# Designing a minibinder for a Pseudonocardia homeodomain-like protein

The target is a homeodomain-like domain-containing protein from Pseudonocardia.

Target sequence: MADGDESERVADLARLIARDPESLSDDELVRLISTWGDLRRSAPENLGRAIAVLYRRDRLSWPEIGRRTGVPAMTAHDWARRYLSPGEDEAR

Starting binder: SSDEEIEAALIALILIVAIALQDLRADRGPTEESVRVARRKLRAFRRIYRELKEQSSPENEELVSALEILLNAFERAIRKAKEKAEAQ

The two are predicted to dock like this:
Amino acid sequence: MADGDESERVADLARLIARDPESLSDDELVRLISTWGDLRRSAPENLGRAIAVLYRRDRLSWPEIGRRTGVPAMTAHDWARRYLSPGEDEAR
Amino acid sequence: SSDEEIEAALIALILIVAIALQDLRADRGPTEESVRVARRKLRAFRRIYRELKEQSSPENEELVSALEILLNAFERAIRKAKEKAEAQ
């Protein structure tokens, strides 16, 4: 799918999550849950590249990335791995 | 930065703020310290948001609008957490 579809999905998620779940209709709740689930399954692709850039650019350790971003260090590493060369992955 | 880089940064920030918001909402016993941490995060998020908004093209208008709405929700959640912390 094109990157434009991902942007639309993310914008929709943001608007739904911003609201109090108690204020959402049943249909809105179903959409929130399914959209978040879909994006969570795609989160390594969406966040992994950004995490890899942060790691490379700022020369941060994975624990420091975890502290700054709130993404657990091992998860951040796993998600970023596909965007790092083997040498980059092992250096820190 | 190209339009694709700005779009990717907006998407990444939205997801990071959404995770932070859900974590804050799930905290049943926030403290003065956790509120202070959340406020520091909000300031950082808003700084990045402003830079991305200034560089954004019309193609990214929906992402920018959604991110603003989400940041306002995060700020409201911080106020609720502060009220809970003060009630103790």

All structures and binding changes described here are computed predictions, not laboratory observations.

## E62Q/I69Q/L70T

Is E62Q/I69Q/L70T beneficial, detrimental or neutral? Detrimental, by prediction, so the starting binder remains the reference, the design to beat.

These replacements remove a negative charge and make two hydrophobic positions polar on the binder's third helix. Neither design can be placed reliably on the target, so contacts cannot explain the difference.

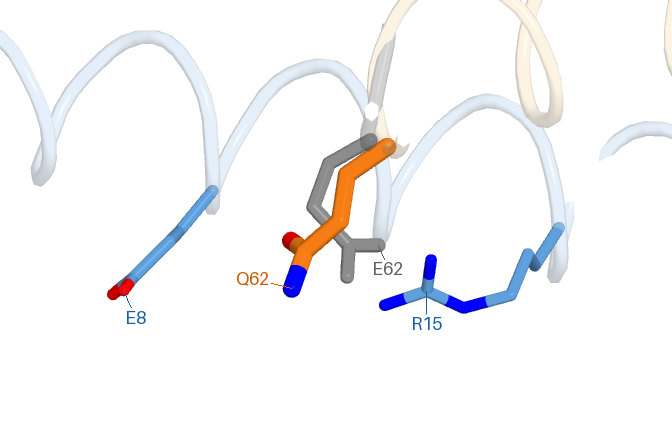
E62Q near target Glu8 and Arg15, with the old side chain gray, the new one orange and target residues blue. Throughout, dashed lines are the polar contacts of just the one model drawn; the discussion ignores those that don't recur across predictions.

## E5D/E62D

Does E5D/E62D improve, impair or maintain binding? It likely improves it, and this design becomes the reference.

Both replacements shorten an acidic side chain by one carbon, and the binder now has a well-defined placement. Its Asp62 forms a salt bridge and a backbone hydrogen bond with target Arg15, while its Asp5, on helix 1, finds no consistent partner. The charge pairing is a plausible contributor, though neither replacement is tested alone.

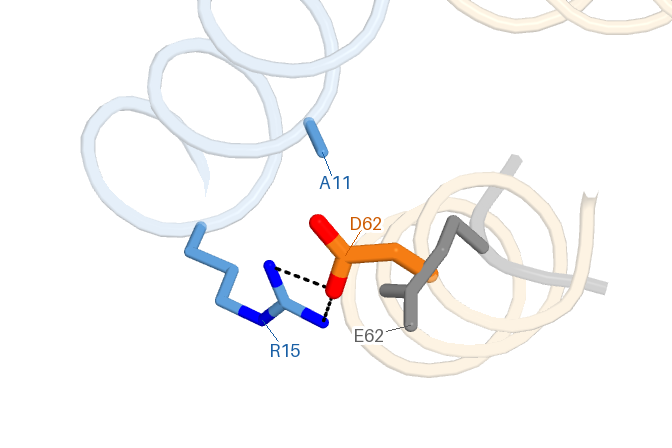
E62D beside target Ala11 and Arg15.

## I14L/Q22E/K41G

Does the I14L/Q22E/K41G design bind more tightly than the reference? No, predicted binding is far weaker, and the reference stays.

In the reference, binder Ile14 rests on target Val10, binder Gln22 grazes target Ile17, and binder Lys41, on helix 2, skims the target from Arg67 to Gly70. The new design has no dependable placement. Glycine may destabilize helix 2, and glutamate may sit poorly beside a hydrophobic residue, but the effects cannot be separated.

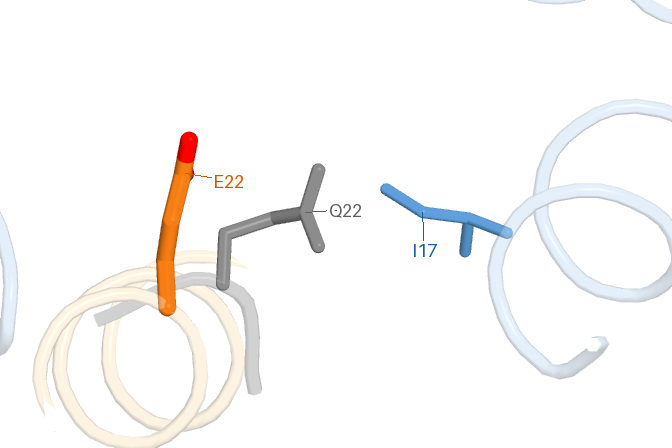
Q22E near target Ile17, with the variant laid onto the earlier design's pose.

## I14F/A73E

Is it fair to say that I14F/A73E outperforms the reference? No, it is predicted to fall far short and is dropped.

Binder Ile14 and Ala73 lie against target Val10 and Ala18, respectively, and after the change the model cannot settle on a complex. An aromatic ring and a charged group may both be hard to fit against these small nonpolar partners.

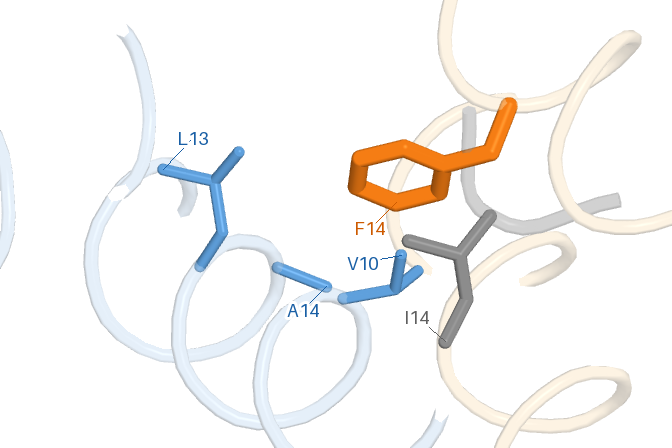
I14F with target Val10, Leu13 and Ala14.

## K41Y/L70M

Would you call K41Y/L70M helpful, harmful or neutral? The prediction is harmful, so neither replacement is kept.

Binder Lys41 only brushes the target around Arg68, whereas binder Leu70 covers target Ala14 and Ala18. Flexible methionine may cover that patch less well, but the variant's placement is too uncertain to tell.

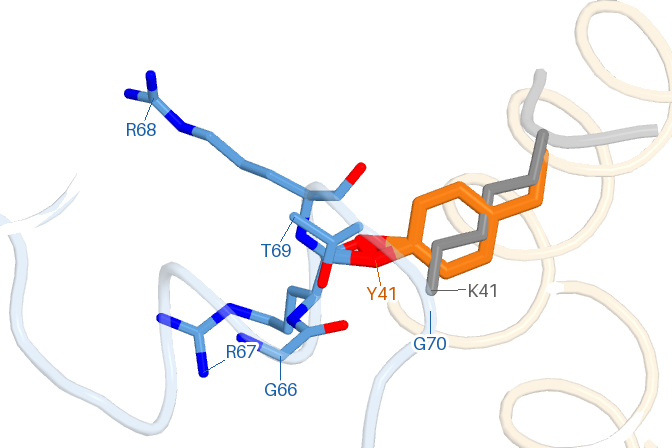
K41Y alongside the target stretch from Gly66 to Gly70.

## A18W/L21Y

Should we expect A18W/L21Y to strengthen, weaken or preserve binding? It likely weakens it greatly, and the reference holds.

Binder Ala18 nestles against target Ile17 and Trp36, and binder Leu21 meets the same Ile17. With two large aromatics in their place, no clear binding arrangement emerges. Their combined bulk may crowd the interface.

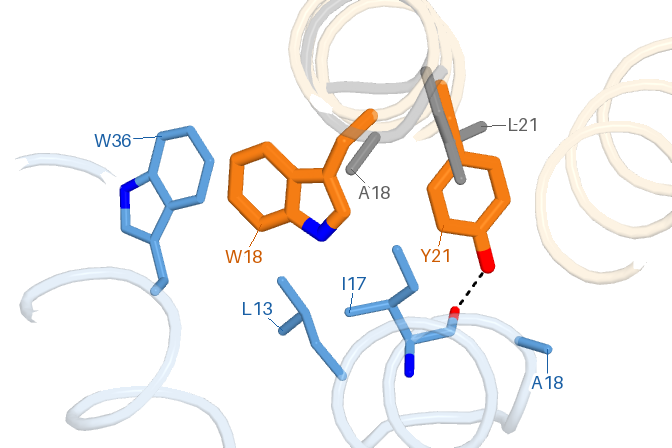
A18W and L21Y with target Leu13, Ile17, Ala18 and Trp36.

## I19L/I69F

Does I19L/I69F give a tighter binder? No, computed binding is weaker, and the pair is set aside.

In the reference, binder Ile19 touches target Trp36 and binder Ile69 lies along target Arg15. The variant cannot be positioned with confidence. Both replacements remain hydrophobic, which suggests a problem of shape or size.

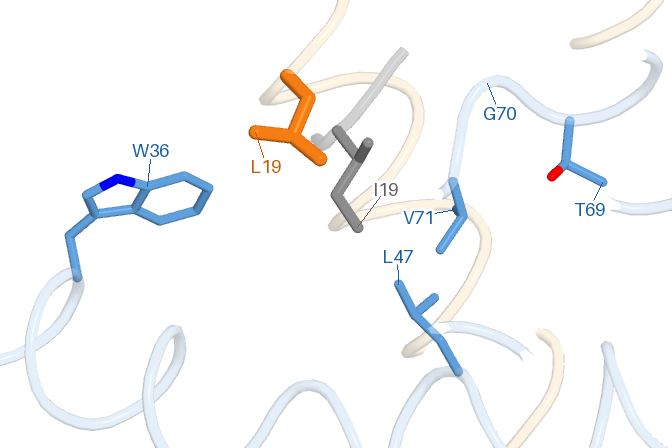
I19L among target Trp36, Leu47, Thr69 and Val71.

## E7N/I16F

Is it true that E7N/I16F beats the reference? No, predicted performance is on par, and the reference is unchanged.

Binder Asn7 hydrogen-bonds to target Ser7, which the glutamate only grazes. Binder Phe16 keeps the isoleucine's contact with target Leu47, but binder Leu15 loses touch with target Leu39. The gain and loss may offset each other.

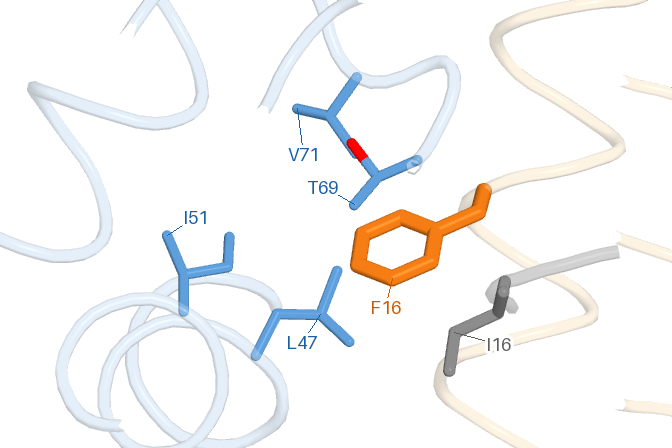
I16F near target Leu47, Ile51, Thr69 and Val71.

## D62S/A66R

Which describes D62S/A66R: beneficial, detrimental or neutral? Detrimental in the model, so it is not carried forward.

Binder Asp62 pairs with target Arg15, and binder Ala66 fits against target Ala11 and Arg15. The replacements remove the negative partner and add a long, positive side chain nearby. The binder's placement becomes uncertain, plausibly through lost attraction, repulsion or crowding.

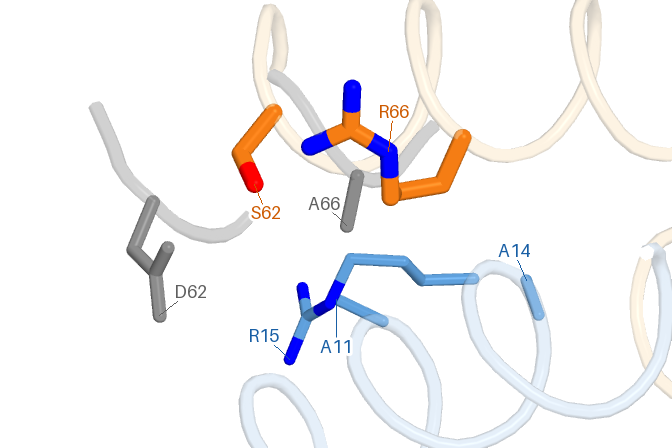
D62S and A66R with target Ala11, Ala14 and Arg15.

## I19L/Q22M/R76N

Will I19L/Q22M/R76N improve, impair or maintain binding? It likely maintains it, and the reference stays.

Binder Leu19 preserves the contact with target Trp36. Binder Met22 lies against target Ile17 and Trp36, where glutamine only brushes the former, and binder Asn76 gives up arginine's faint contact with target Ala18. The extra hydrophobic contact brings no net gain. Leucine's fit here also hints that I69F is the more troublesome half of I19L/I69F.

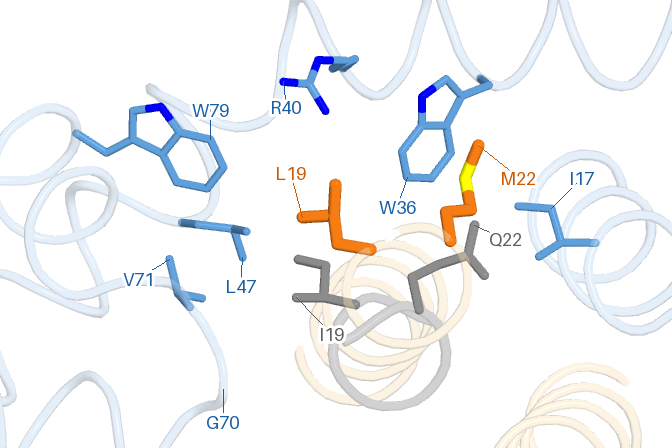
I19L and Q22M with target residues including Ile17, Trp36 and Leu47.

## A9L

Does the A9L design bind more tightly than the reference? Yes, it is predicted to, and it becomes the new reference.

Binder Ala9, on helix 1, makes no lasting contact, whereas leucine reaches target Ala50. This lone replacement earns the credit, probably because the longer side chain buries nonpolar surface that alanine leaves open.

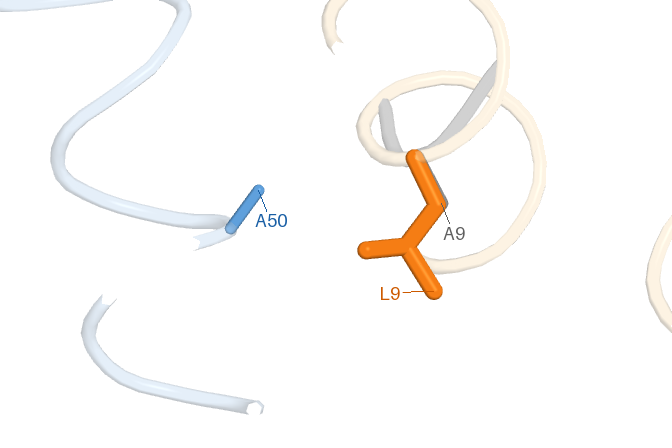
A9L beside target Ala50, with the two binders superimposed.

## L15I/A44N

Can we say that L15I/A44N outperforms the reference? Yes, it does in the prediction, and both replacements are kept.

Binder Leu15 sits against target Leu39 and Asn46, while isoleucine only skims target Trp36 and Asn46. Binder position 44, on helix 2, has no regular partner before or after. The contacts do not explain this gain.

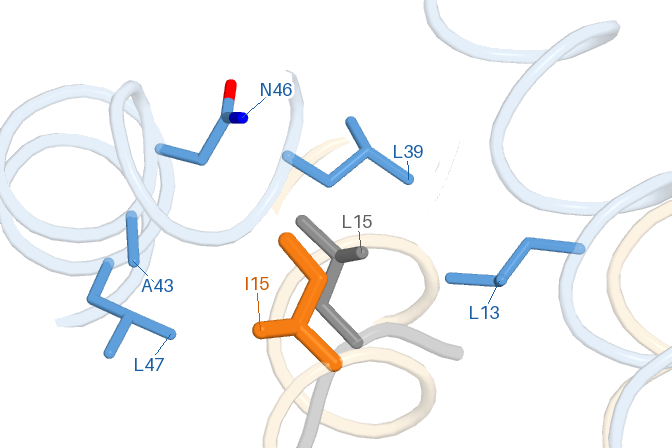
L15I among target Leu13, Leu39, Ala43, Asn46 and Leu47.

## A12G/L21V

Is A12G/L21V a gain, a loss or neither? A predicted gain, and this design takes over as the reference.

Binder Gly12, like alanine, lightly touches target Leu47 and Ala50. Binder Val21 sits firmly on target Ile17, which leucine by now only grazes. Elsewhere, binder Ile15, Gln22 and Leu70 gain contacts with target Leu39, Trp36 and Ile17, respectively. Binder Ala18 parts from target Ile17, and binder Arg25 loses a hydrogen bond to the backbone of target Ala18. The smaller side chains may let helix 1 settle into a better overall fit.

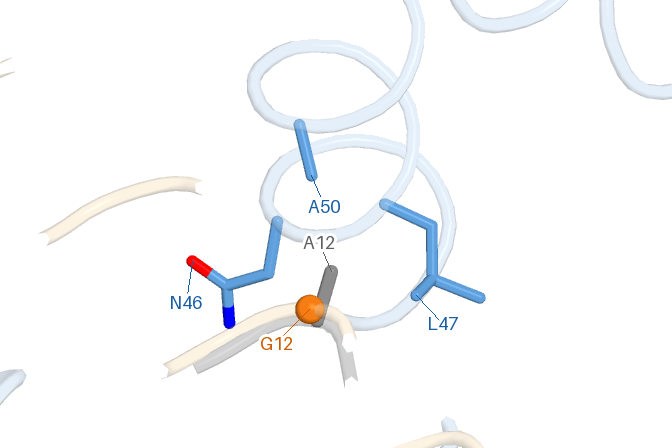
A12G facing target Asn46, Leu47 and Ala50.

## A8I/R28P/Q55E

Is A8I/R28P/Q55E likely to raise, lower or preserve affinity? It is expected to raise it, and all three replacements enter the reference.

Binder Ala8 contacts only target Arg49, while isoleucine also reaches Ala50 and Val53 on that helix. On binder helix 2, Glu55 turns glutamine's hydrogen bond with target Arg57 into a salt bridge, and binder Leu9 now meets that arginine too. Binder position 28, in a loop, has no stable contact either way. Broader packing and charge pairing could both contribute.

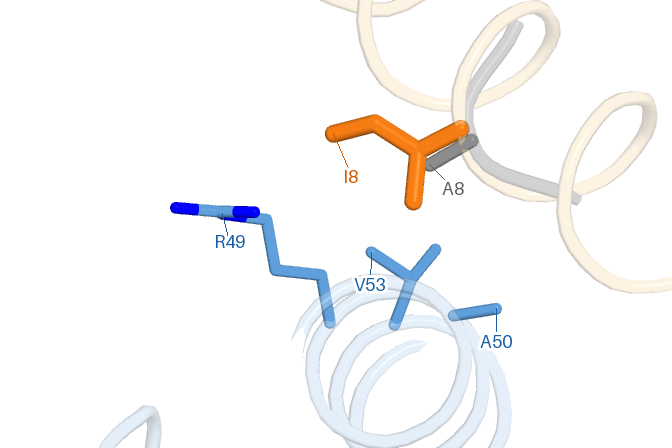
A8I with target Arg49, Ala50 and Val53.

## L9A/D62R

Does L9A/D62R tighten the binder's hold? No, modelled binding is weaker, and the reference stands.

Binder Leu9 spans target Ala50, Val53, Leu54 and Arg57, but alanine just brushes the first two. Binder Arg62 lies against target Glu8 and Ala11, giving up aspartate's salt bridge and hydrogen bond to target Arg15. Among other shifts, binder Ser65 gains a hydrogen bond to that arginine, while binder Lys80 loses its salt bridge with target Asp20. Either replacement could be costly.

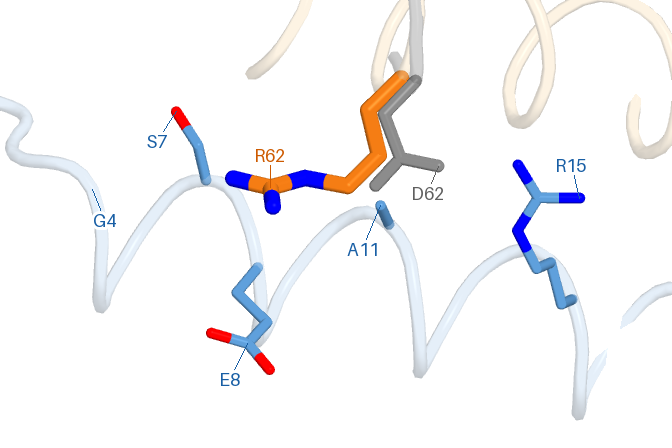
D62R near target Ser7, Glu8, Ala11 and Arg15.

## L9V/A18W/L52T

Is it accurate to say that L9V/A18W/L52T surpasses the reference? No, it is predicted to underperform and is discarded.

Binder Val9 keeps target Val53 and Leu54 but misses target Ala50 and Arg57. Binder Trp18 extends alanine's contact with target Trp36 to target Ile17 and Leu39, and binder Thr52 hydrogen-bonds to target Arg57, which leucine hardly reaches. Other contacts appear too, but binder Ile8, Ile19 and Val21 lose target Val53, Trp36 and Ile17, respectively. The new contacts apparently fail to repay the lost ones.

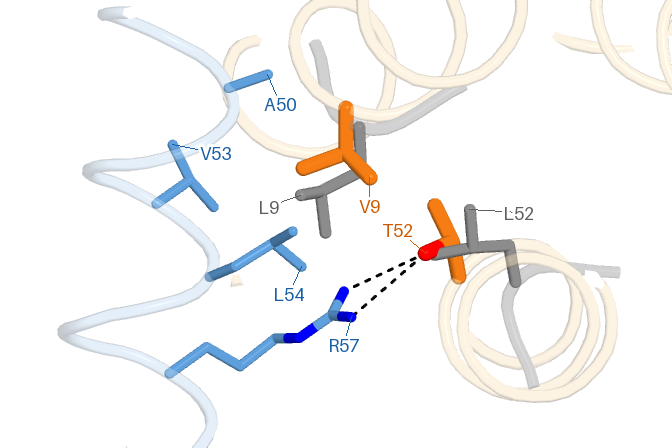
L9V and L52T with target Ala50, Val53, Leu54 and Arg57.

## L9Y

Is L9Y favorable, unfavorable or neutral? Strongly unfavorable in the prediction, so leucine stays.

Of leucine's partners, tyrosine retains only target Leu54. Binder Asp5 and Ile8 also lose target Val53, and binder Arg25 loses target Pro21. The large, rigid ring seems to disturb the seating of much of helix 1.

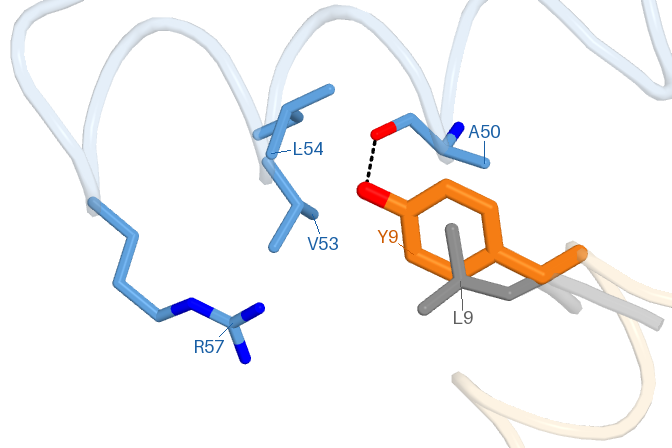
L9Y with target Ala50, Val53, Leu54 and Arg57.

## N72D

Does N72D improve, impair or maintain binding? It likely maintains it, and the replacement is not adopted.

Neither side chain at this helix 3 position consistently engages the target, which may be why the added charge matters little. Binder Ile8 loses contact with target Val53 at no evident cost.

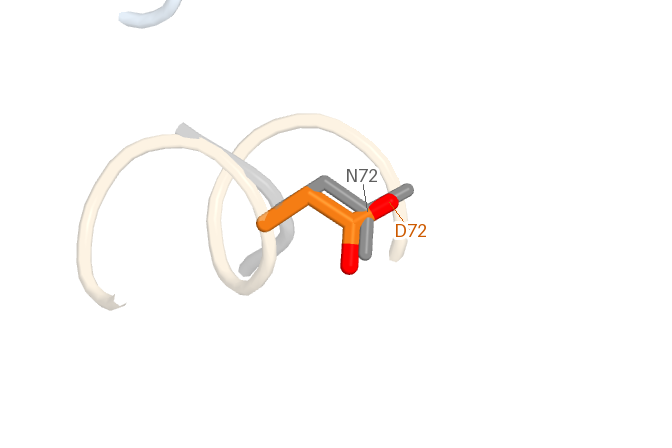
N72D, with no target residue close enough to be drawn.

## The design with E5D/A8I/A9L/A12G/L15I/L21V/R28P/A44N/Q55E/E62D

The best design overall is the reference established by A8I/R28P/Q55E. It is predicted to bind far better than the starting binder, with a confidently modelled interface.

Final binder: SSDEDIEILLIGLIIIVAIAVQDLRADPGPTEESVRVARRKLRNFRRIYRELKEESSPENEDLVSALEILLNAFERAIRKAKEKAEAQ

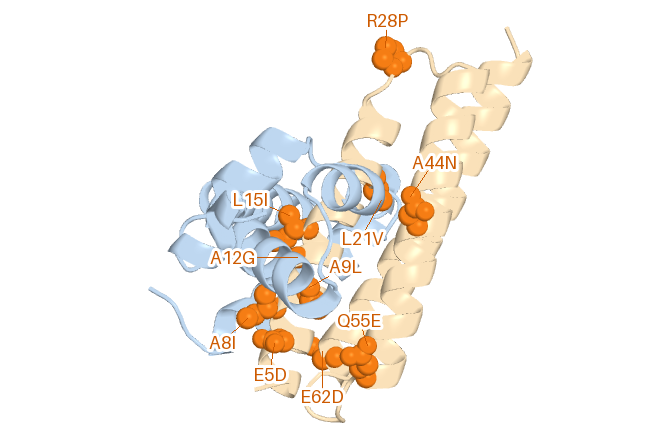
The final complex, with the target pale blue, the binder pale orange and side chains that differ from the start as orange spheres.

## What this target wants from a binder

The predictions favor a long aliphatic face on binder helix 1. The clearest preference is leucine at position 9, against target Ala50, Val53, Leu54 and Arg57: alanine and perhaps valine seem too short, and tyrosine too bulky. Binder Ile8 widens that patch. Binder Ile11, Ile14, Ile15, Ile16 and Ile19 continue the face across target Val10, Leu39, Leu47 and Trp36, and binder Val21 and Gln22 meet target Ile17. The favored design keeps binder positions 12 and 18 small.

On binder helix 3, the predictions favor nonpolar Ala66, Leu70 and Ala73 against target Ala11, Ala14 and Ala18. Complementary charges border this core, with binder Asp62, Glu55 and Lys80 pairing with target Arg15, Arg57 and Asp20, respectively. Binder Arg25 and Arg76 add hydrogen bonds to the target backbone from Ile17 to Arg19.

Apart from position 9, the warnings come from combined replacements and are less certain. The predictions disfavor designs that put aromatics at binder positions 14, 18, 21 or 69, place large charged residues at 66 or 73, or remove the acid at 62. They favor side chains sized to fit together, since a new contact in one place can cost contacts elsewhere.